Biochemist: What is the target, and where does the binder sit on it?

Structural biologist: It is an archaeal Roadblock/LAMTOR2 domain-containing protein. The site is a largely helical surface bordered by loops, and a 67-residue minibinder lays its first helix along it. Every structure and outcome here is a computed prediction, with no binding measurements behind it.

Biochemist: The target sequence is: MKPFFQEFCDKVITLDKSIRFAGIADEDGKLMATAERKGLKPLLNPEERAQYAITAATRQYTRLRWEYLLGRINYAMSHYAKLIRATIPIADENSRLSYVLLLSFDVDGENVHNVIMKKIIPLVRKNMGKFLEEHTRTNP

The starting binder is: MSSEEKIHYGKILLRLAKLYYTDKEFGEKVDKILKEEGVEALVKYYEEVVGEPMDKVIEYHKSIEGQ

Computed backbone of the complex, before any changes:
């Protein structure tokens, strides 16, 4: 039986052909699980991936500043020449961050916004109870 | 700067960001220091909070700001 985080990342990879990578970092930037598209040569080595997870968590906190006015953030995306990255916060009803879902897509991926909003976010929402349960268990 | 140093300084930045947005007293104190005393005083306060010099943390932050 796979741990929940790994099972979740493995599922995310199957949602669309454009998805290269899925990872879960906690609110302190610790990587809980990662999954990569089969046969893919990763662009980041393990140390770079750890640095990215820490930076992604940091930036997610700064985005919370505007939620009082703009509502809850759905995702953030950066479009590089070689890669599309996205982050999806996993937070409780008070916008307290528990995890960040880290995503990479092919740079020429079609309708990445729709993949995120229509496939990935609904899967996160379906599993929100498990995410929050895991966070409470490790942060009593 | 080694990978281990980058992770260390990144964790300091993350800790400070988390405190600012989740700890009301910390956030209010940061805002007050910045407004009344300025950036140099804020950096000294951060050094007290994290227990080490901030010069390398700031250097690292600048190196990743355009990413």

Which residues meet at the outset?

Structural biologist: Binder L14 nestles among target D28, I54, A57, T58 and Y61. Binder K18 forms salt bridges with target E27 and D28, while binder Y21 rests against target Y61, T62 and R65. Near the binder's C-terminus, I64 and Q67 make backbone hydrogen bonds to target R59.

Biochemist: Is Y20H something I'd regret ordering, binding-wise?

Structural biologist: No, it improves predicted binding. The tyrosine in helix 1 has no lasting target contact, whereas histidine lies against target R65, perhaps because the smaller ring fits better there. Binder I7, A17 and Y21 also gain contacts, though K18 and Y21 give up others. This mutant becomes the parent sequence, on which further replacements are made.

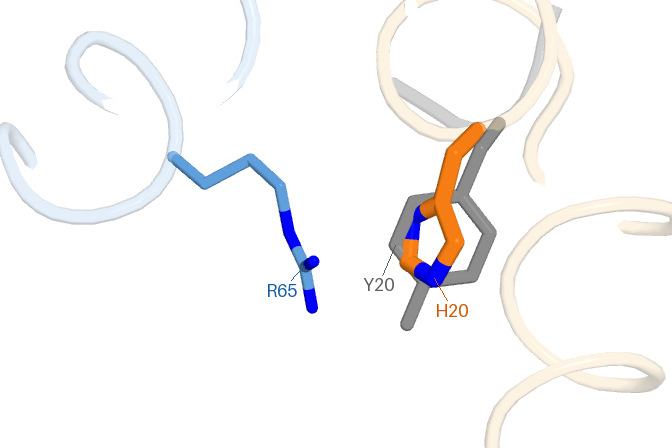
Y20H beside target R65, with the old side chain gray, the new one orange and target residues blue. The close-ups each come from a single predicted structure, whose polar contacts are dashed; the text goes by what most predictions agree on, which may be fewer bonds.

Biochemist: Is complex formation favoured or disfavoured by K11V?

Structural biologist: Disfavoured, in the prediction. Lysine reaches from helix 1 to target I54, which valine only grazes. Lysine's long hydrocarbon stem probably supplies a nonpolar contact that a short branch cannot match. K11 stays.

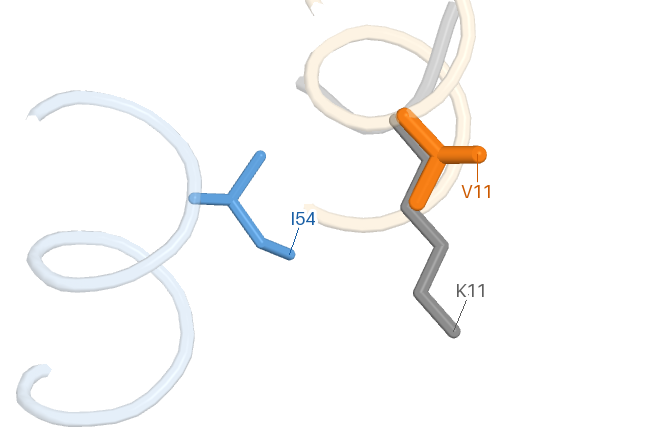
K11V beside target I54.

Biochemist: What is the expected binding outcome of K11S/Y21I?

Structural biologist: Probably greatly diminished binding. In the parent sequence, K11 touches target I54, while Y21 lies against target Y61, L64 and R65 and hydrogen-bonds to the backbone of target S95. The mutant cannot be placed reliably. Serine lacks the reach and isoleucine lacks the ring and hydroxyl, so either could be responsible. Neither is kept.

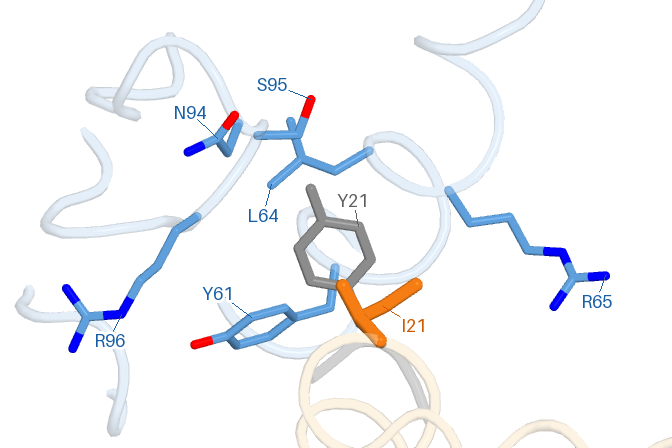
Y21I with target Y61, L64, R65 and S95.

Biochemist: Is binding better after L13F/A17F, or not?

Structural biologist: Not. It's predicted to be far worse, and the pair is dropped. In helix 1, L13 skims target T58 and A17 sits against it; with the phenylalanines, no dependable arrangement emerges. The rings may crowd the interface, though this mutant cannot separate their effects.

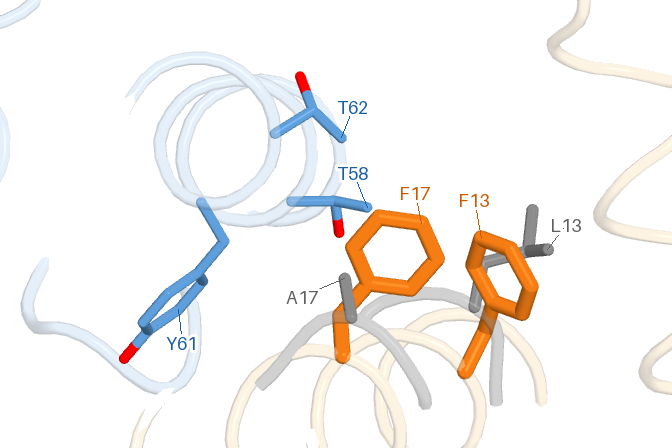
L13F/A17F with target T58, Y61 and T62.

Biochemist: Does A17L make this binder stickier to the target?

Structural biologist: No, far less sticky, as modelled. Alanine's methyl group meets target T58, while the leucine mutant has no clear docking position. Enlarging this residue alone is enough to do harm, which suggests there is little room between the helices. A17 stays.

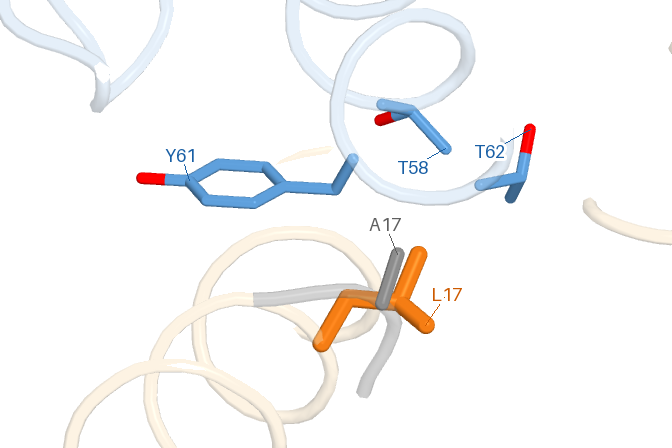
A17L with target T58, Y61 and T62.

Biochemist: Would I regret ordering H61K?

Structural biologist: No, predicted binding improves, and K61 enters the parent sequence. Neither histidine nor lysine at this position in the binder's helix 4 keeps a contact with the target, so the contacts don't explain the gain.

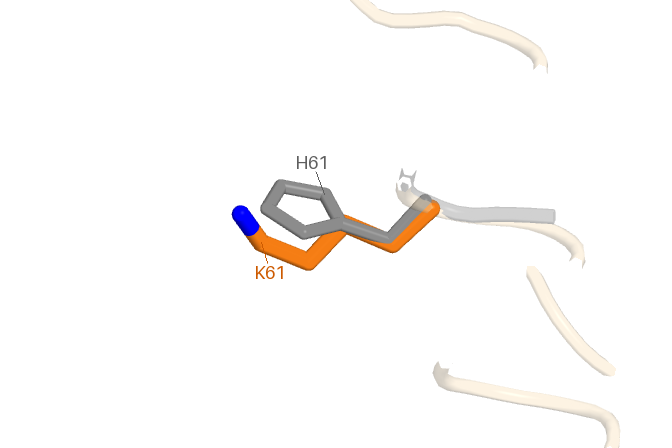
H61K, with no target residue near enough to draw.

Biochemist: Is complex formation favoured or disfavoured by Y21F?

Structural biologist: Disfavoured, by the computation. Phenylalanine keeps the ring contacts with target Y61, L64, R65 and S95, but loses the hydrogen bond to the S95 backbone. Since only the hydroxyl is removed, that bond probably matters. Y21 is retained.

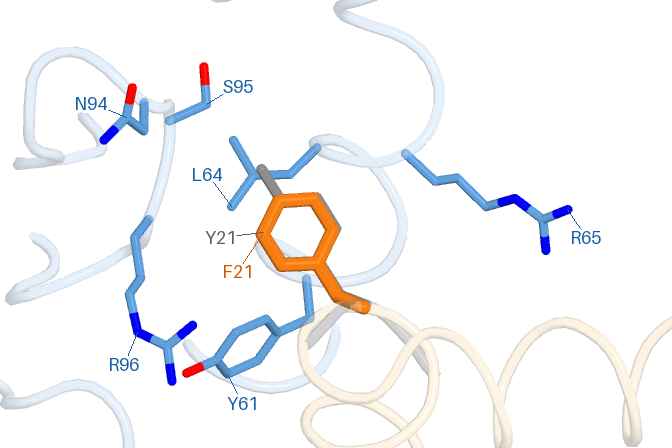
Y21F with target Y61, L64, R65 and S95.

Biochemist: What is the expected binding outcome of Y46F/G66Y?

Structural biologist: Probably improved binding, and both replacements join the parent sequence. Binder position 46, in helix 3, has no persistent target contact either way. In the tail, G66 makes a backbone hydrogen bond to target Y80, whereas Y66 only brushes target R59 and Y80. Neighbouring binder E65 gains a backbone hydrogen bond to that arginine. The tail may settle differently, but neither replacement can be credited alone.

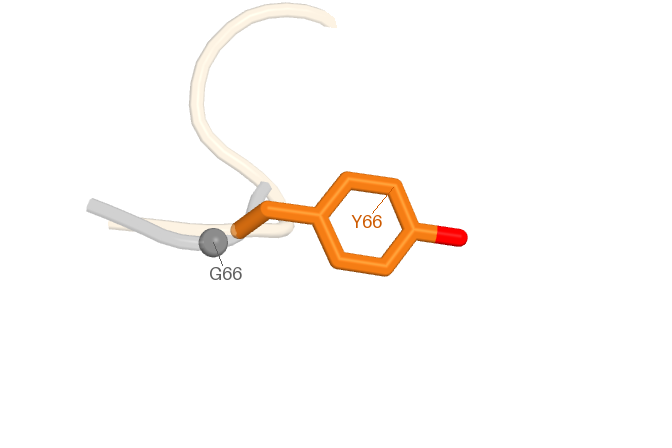
G66Y, with no target residue close enough to show.

Biochemist: Is binding better after I7G/L13V, or not?

Structural biologist: Not. The prediction is much worse, so both are discarded. Binder I7 covers target A50, Q51 and I54, while glycine hardly reaches I54. Binder position 13 skims target T58 before and after. Lost nonpolar contact at position 7 is a plausible cause, but both replacements could also make helix 1 less stable.

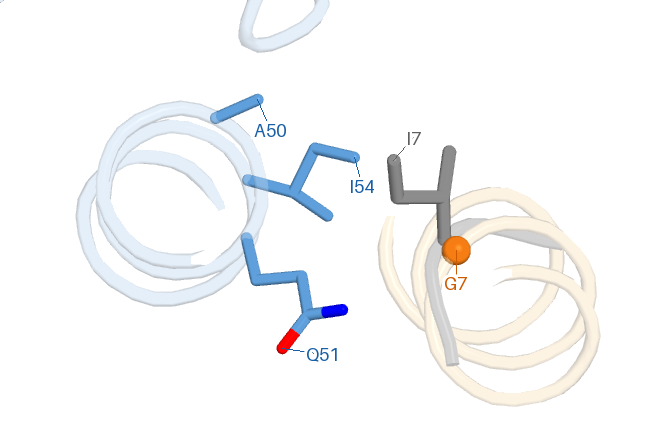
I7G with target A50, Q51 and I54.

Biochemist: Does I7F make the binder stickier?

Structural biologist: No, about equally sticky in the prediction. Phenylalanine keeps isoleucine's contacts with target A50, Q51 and I54 and adds target E47. This patch seems to accept a larger hydrophobic group without rewarding it, and I7 remains.

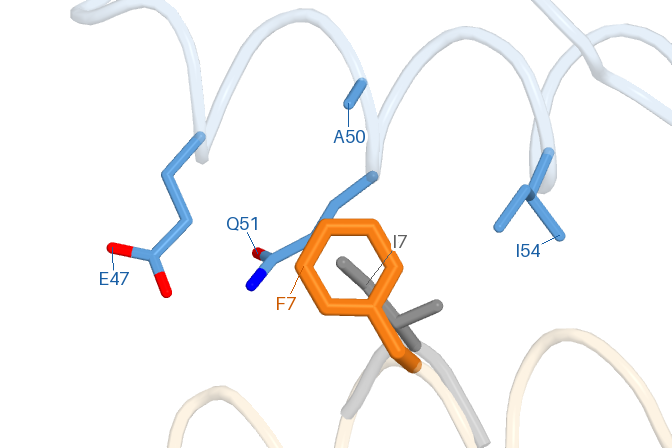
I7F with target E47, A50, Q51 and I54.

Biochemist: Is V43I something I'd regret ordering?

Structural biologist: Not really; predicted binding is about the same. Neither side chain at this helix 3 position engages the target steadily. In the binder's tail, Q67 gains a backbone hydrogen bond to target Y80 as E65 loses its bond to target R59, possibly an even trade. The parent sequence keeps V43.

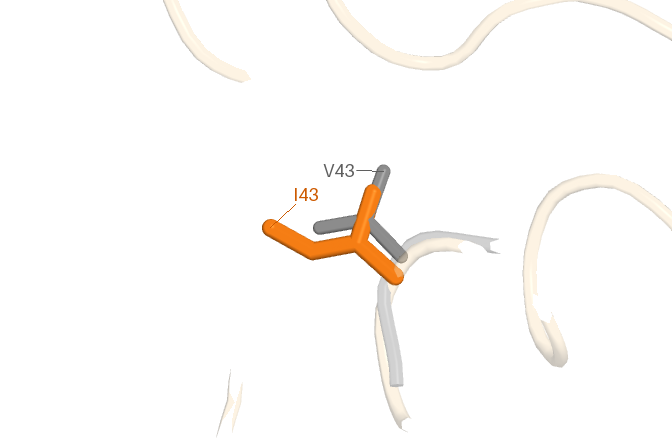
V43I, with no target residue within drawing range.

Biochemist: Is complex formation favoured or disfavoured by K18L/I64V?

Structural biologist: Strongly disfavoured, as modelled. Binder K18 pairs with acidic target E27 and D28 and leans on target Y61. Binder I64, in helix 4, touches target T55 and makes a backbone hydrogen bond to target R59. The mutant's placement is uncertain. Leucine cannot form salt bridges, a likely cost, although the shorter valine may contribute. Neither is adopted.

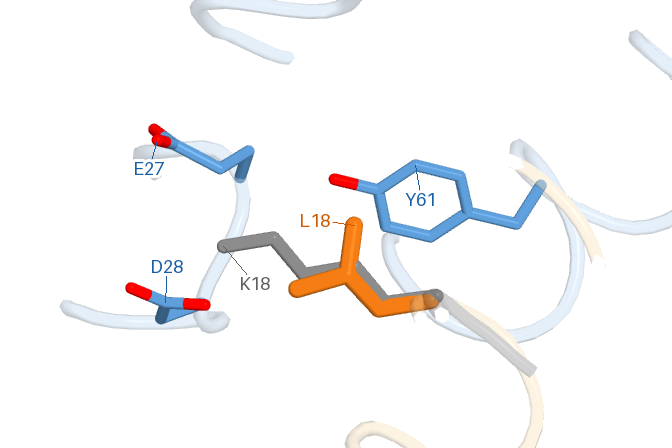
K18L, laid onto the parent sequence's pose, with target E27, D28 and Y61.

Biochemist: What is the expected binding outcome of T22R/Q67M?

Structural biologist: Probably diminished binding. T22 in helix 1 rests on target R96. Arginine adds a salt bridge to target E27 and contact with target Y61, but brings its positive charge close to that of R96. At the binder's end, methionine keeps the backbone bond to target R59 and adds contact with target Q51 and Y52. Repulsion may outweigh these additions, though neither replacement is isolated. Both are left out.

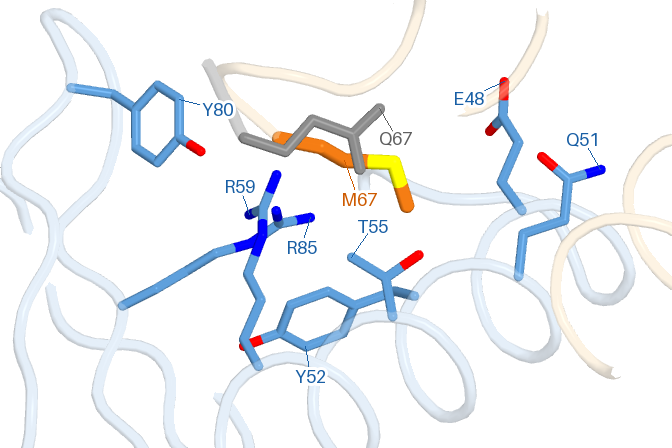
Q67M with nearby target residues, including Q51, Y52 and R59.

Biochemist: Is binding better after S3G, or not?

Structural biologist: Not better; essentially unchanged in the prediction. Serine, early in helix 1, hydrogen-bonds to target E47, while glycine only grazes target E47 and Q51. That bond appears dispensable, or is offset by shifts elsewhere, such as binder A17 settling against target T58. S3 stays.

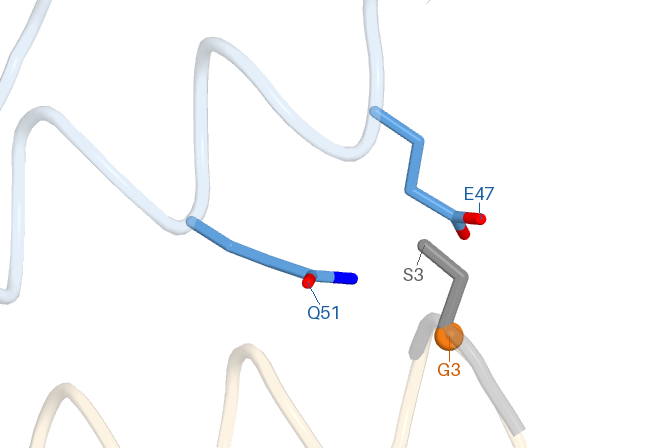
S3G with target E47 and Q51.

Biochemist: Does A17V make the binder stickier?

Structural biologist: No, it is predicted to be much less sticky. Alanine lightly touches target T58 and Y61 in the current parent sequence, and valine presses against both. Meanwhile binder H20 loses its hydrogen bond and packing with target R65, and binder Y21 trades target L64 for T62. The branched side chain may lever the helix out of position. It is not kept.

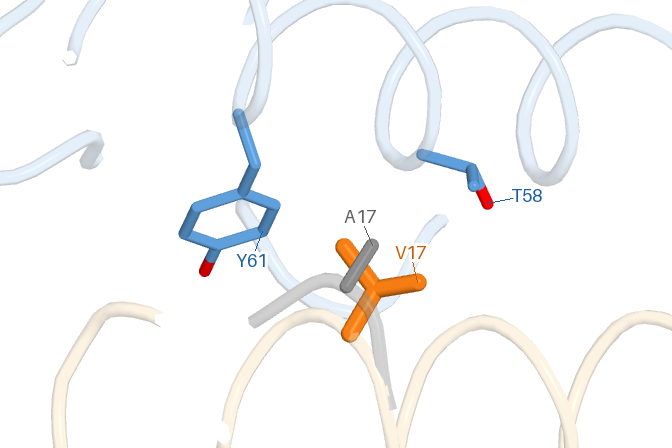
A17V with target T58 and Y61.

Biochemist: Would I regret ordering I7Q/E65T?

Structural biologist: Probably; computed binding gets worse. Glutamine retains contact with target I54 but loses target A50 and Q51, while threonine in the tail preserves the backbone bond to target R59. That hints at a hydrophobic preference at binder position 7, without clearing E65T. The parent sequence stands.

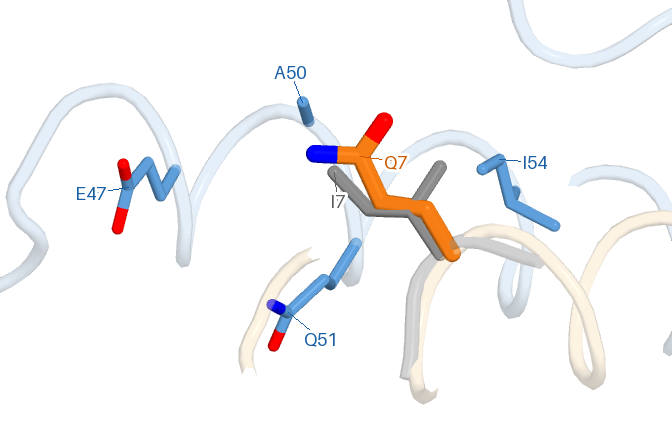
I7Q with target E47, A50, Q51 and I54.

Biochemist: Is complex formation favoured or disfavoured by L14S?

Structural biologist: Heavily disfavoured, according to the prediction. Leucine, midway along helix 1, fills the space among target D28, I54, A57, T58 and Y61, and the serine mutant finds no convincing fit. A small polar group presumably leaves this largely nonpolar patch uncovered. L14 remains.

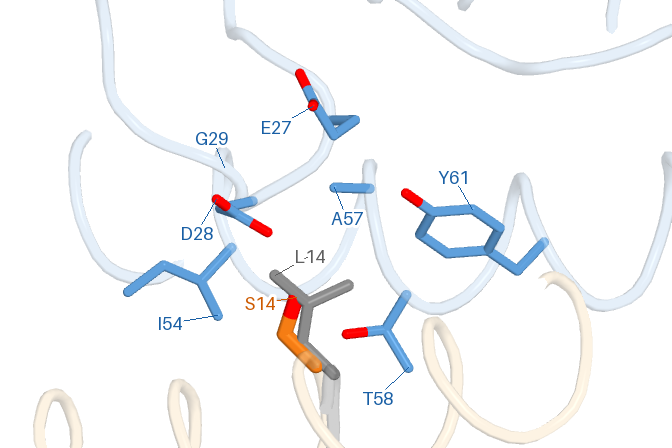
L14S with target D28, I54, A57, T58 and Y61.

Biochemist: What is the expected binding outcome of A17Q?

Structural biologist: Probably much weaker binding, so alanine stays. Glutamine lies against target T58, which alanine only skims. Some contacts appear elsewhere, while binder E65 loses its bond to target R59. These shifts don't readily explain so large a drop, but with leucine and valine also faring badly, size looks more important than polarity.

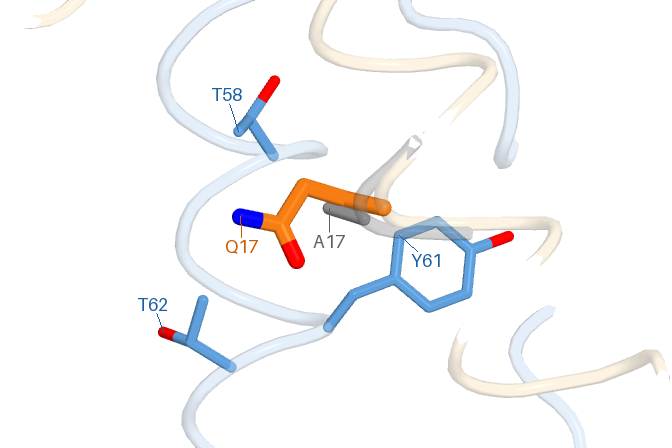
A17Q with target T58, Y61 and T62.

Biochemist: Is binding better after K18P, or not?

Structural biologist: Not. Predicted binding is far worse, and no trustworthy complex emerges. Proline cannot reproduce lysine's salt bridges to target E27 and D28, and, lacking a backbone amide hydrogen, it may also disrupt helix 1. K18 is kept.

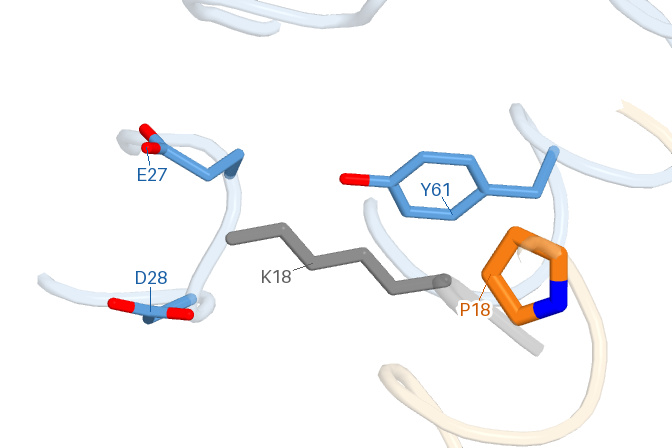
K18P with target E27, D28 and Y61.

Biochemist: Which design comes out best overall?

Structural biologist: The one carrying Y20H/Y46F/H61K/G66Y. Its predicted binding is far better than the starting binder's, and its interface is modelled with confidence.

Its sequence is: MSSEEKIHYGKILLRLAKLHYTDKEFGEKVDKILKEEGVEALVKYFEEVVGEPMDKVIEYKKSIEYQ

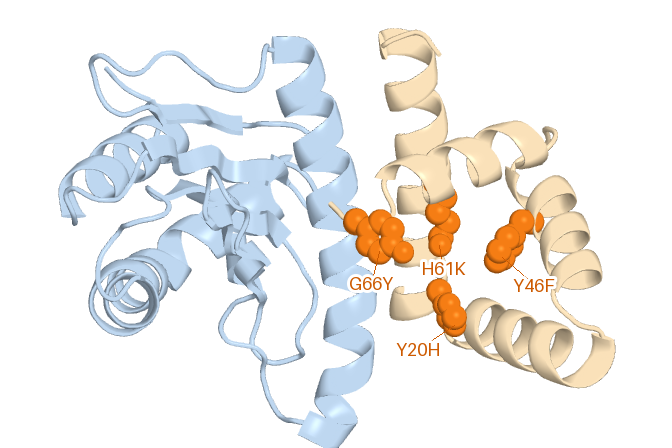
The whole final complex, with the target pale blue, the binder pale orange and the side chains of Y20H/Y46F/H61K/G66Y as orange spheres.

Biochemist: So what does this target want from a binder?

Structural biologist: The predictions favour an interface carried by helix 1. That means a sizeable hydrophobic residue at position 7, isoleucine or phenylalanine, against target A50, Q51 and I54; a long side chain at 11 to reach target I54; and leucine at 14 in the central patch. They favour alanine at 17, lysine at 18 facing target E27 and D28, histidine at 20 beside target R65, and tyrosine at 21, with its hydroxyl bonded to the backbone of target S95.

The binder's C-terminal end holds target R59 through backbone hydrogen bonds. Binder K61 and the F46/Y66 pair are also favoured, despite little direct contact.

The predictions argue against enlarging binder position 17, shortening 11 or 14, putting proline at 18 or removing the hydroxyl at 21. Less certainly, since those replacements come in pairs, they also discourage glycine or glutamine at 7 and a positive charge beside target R96.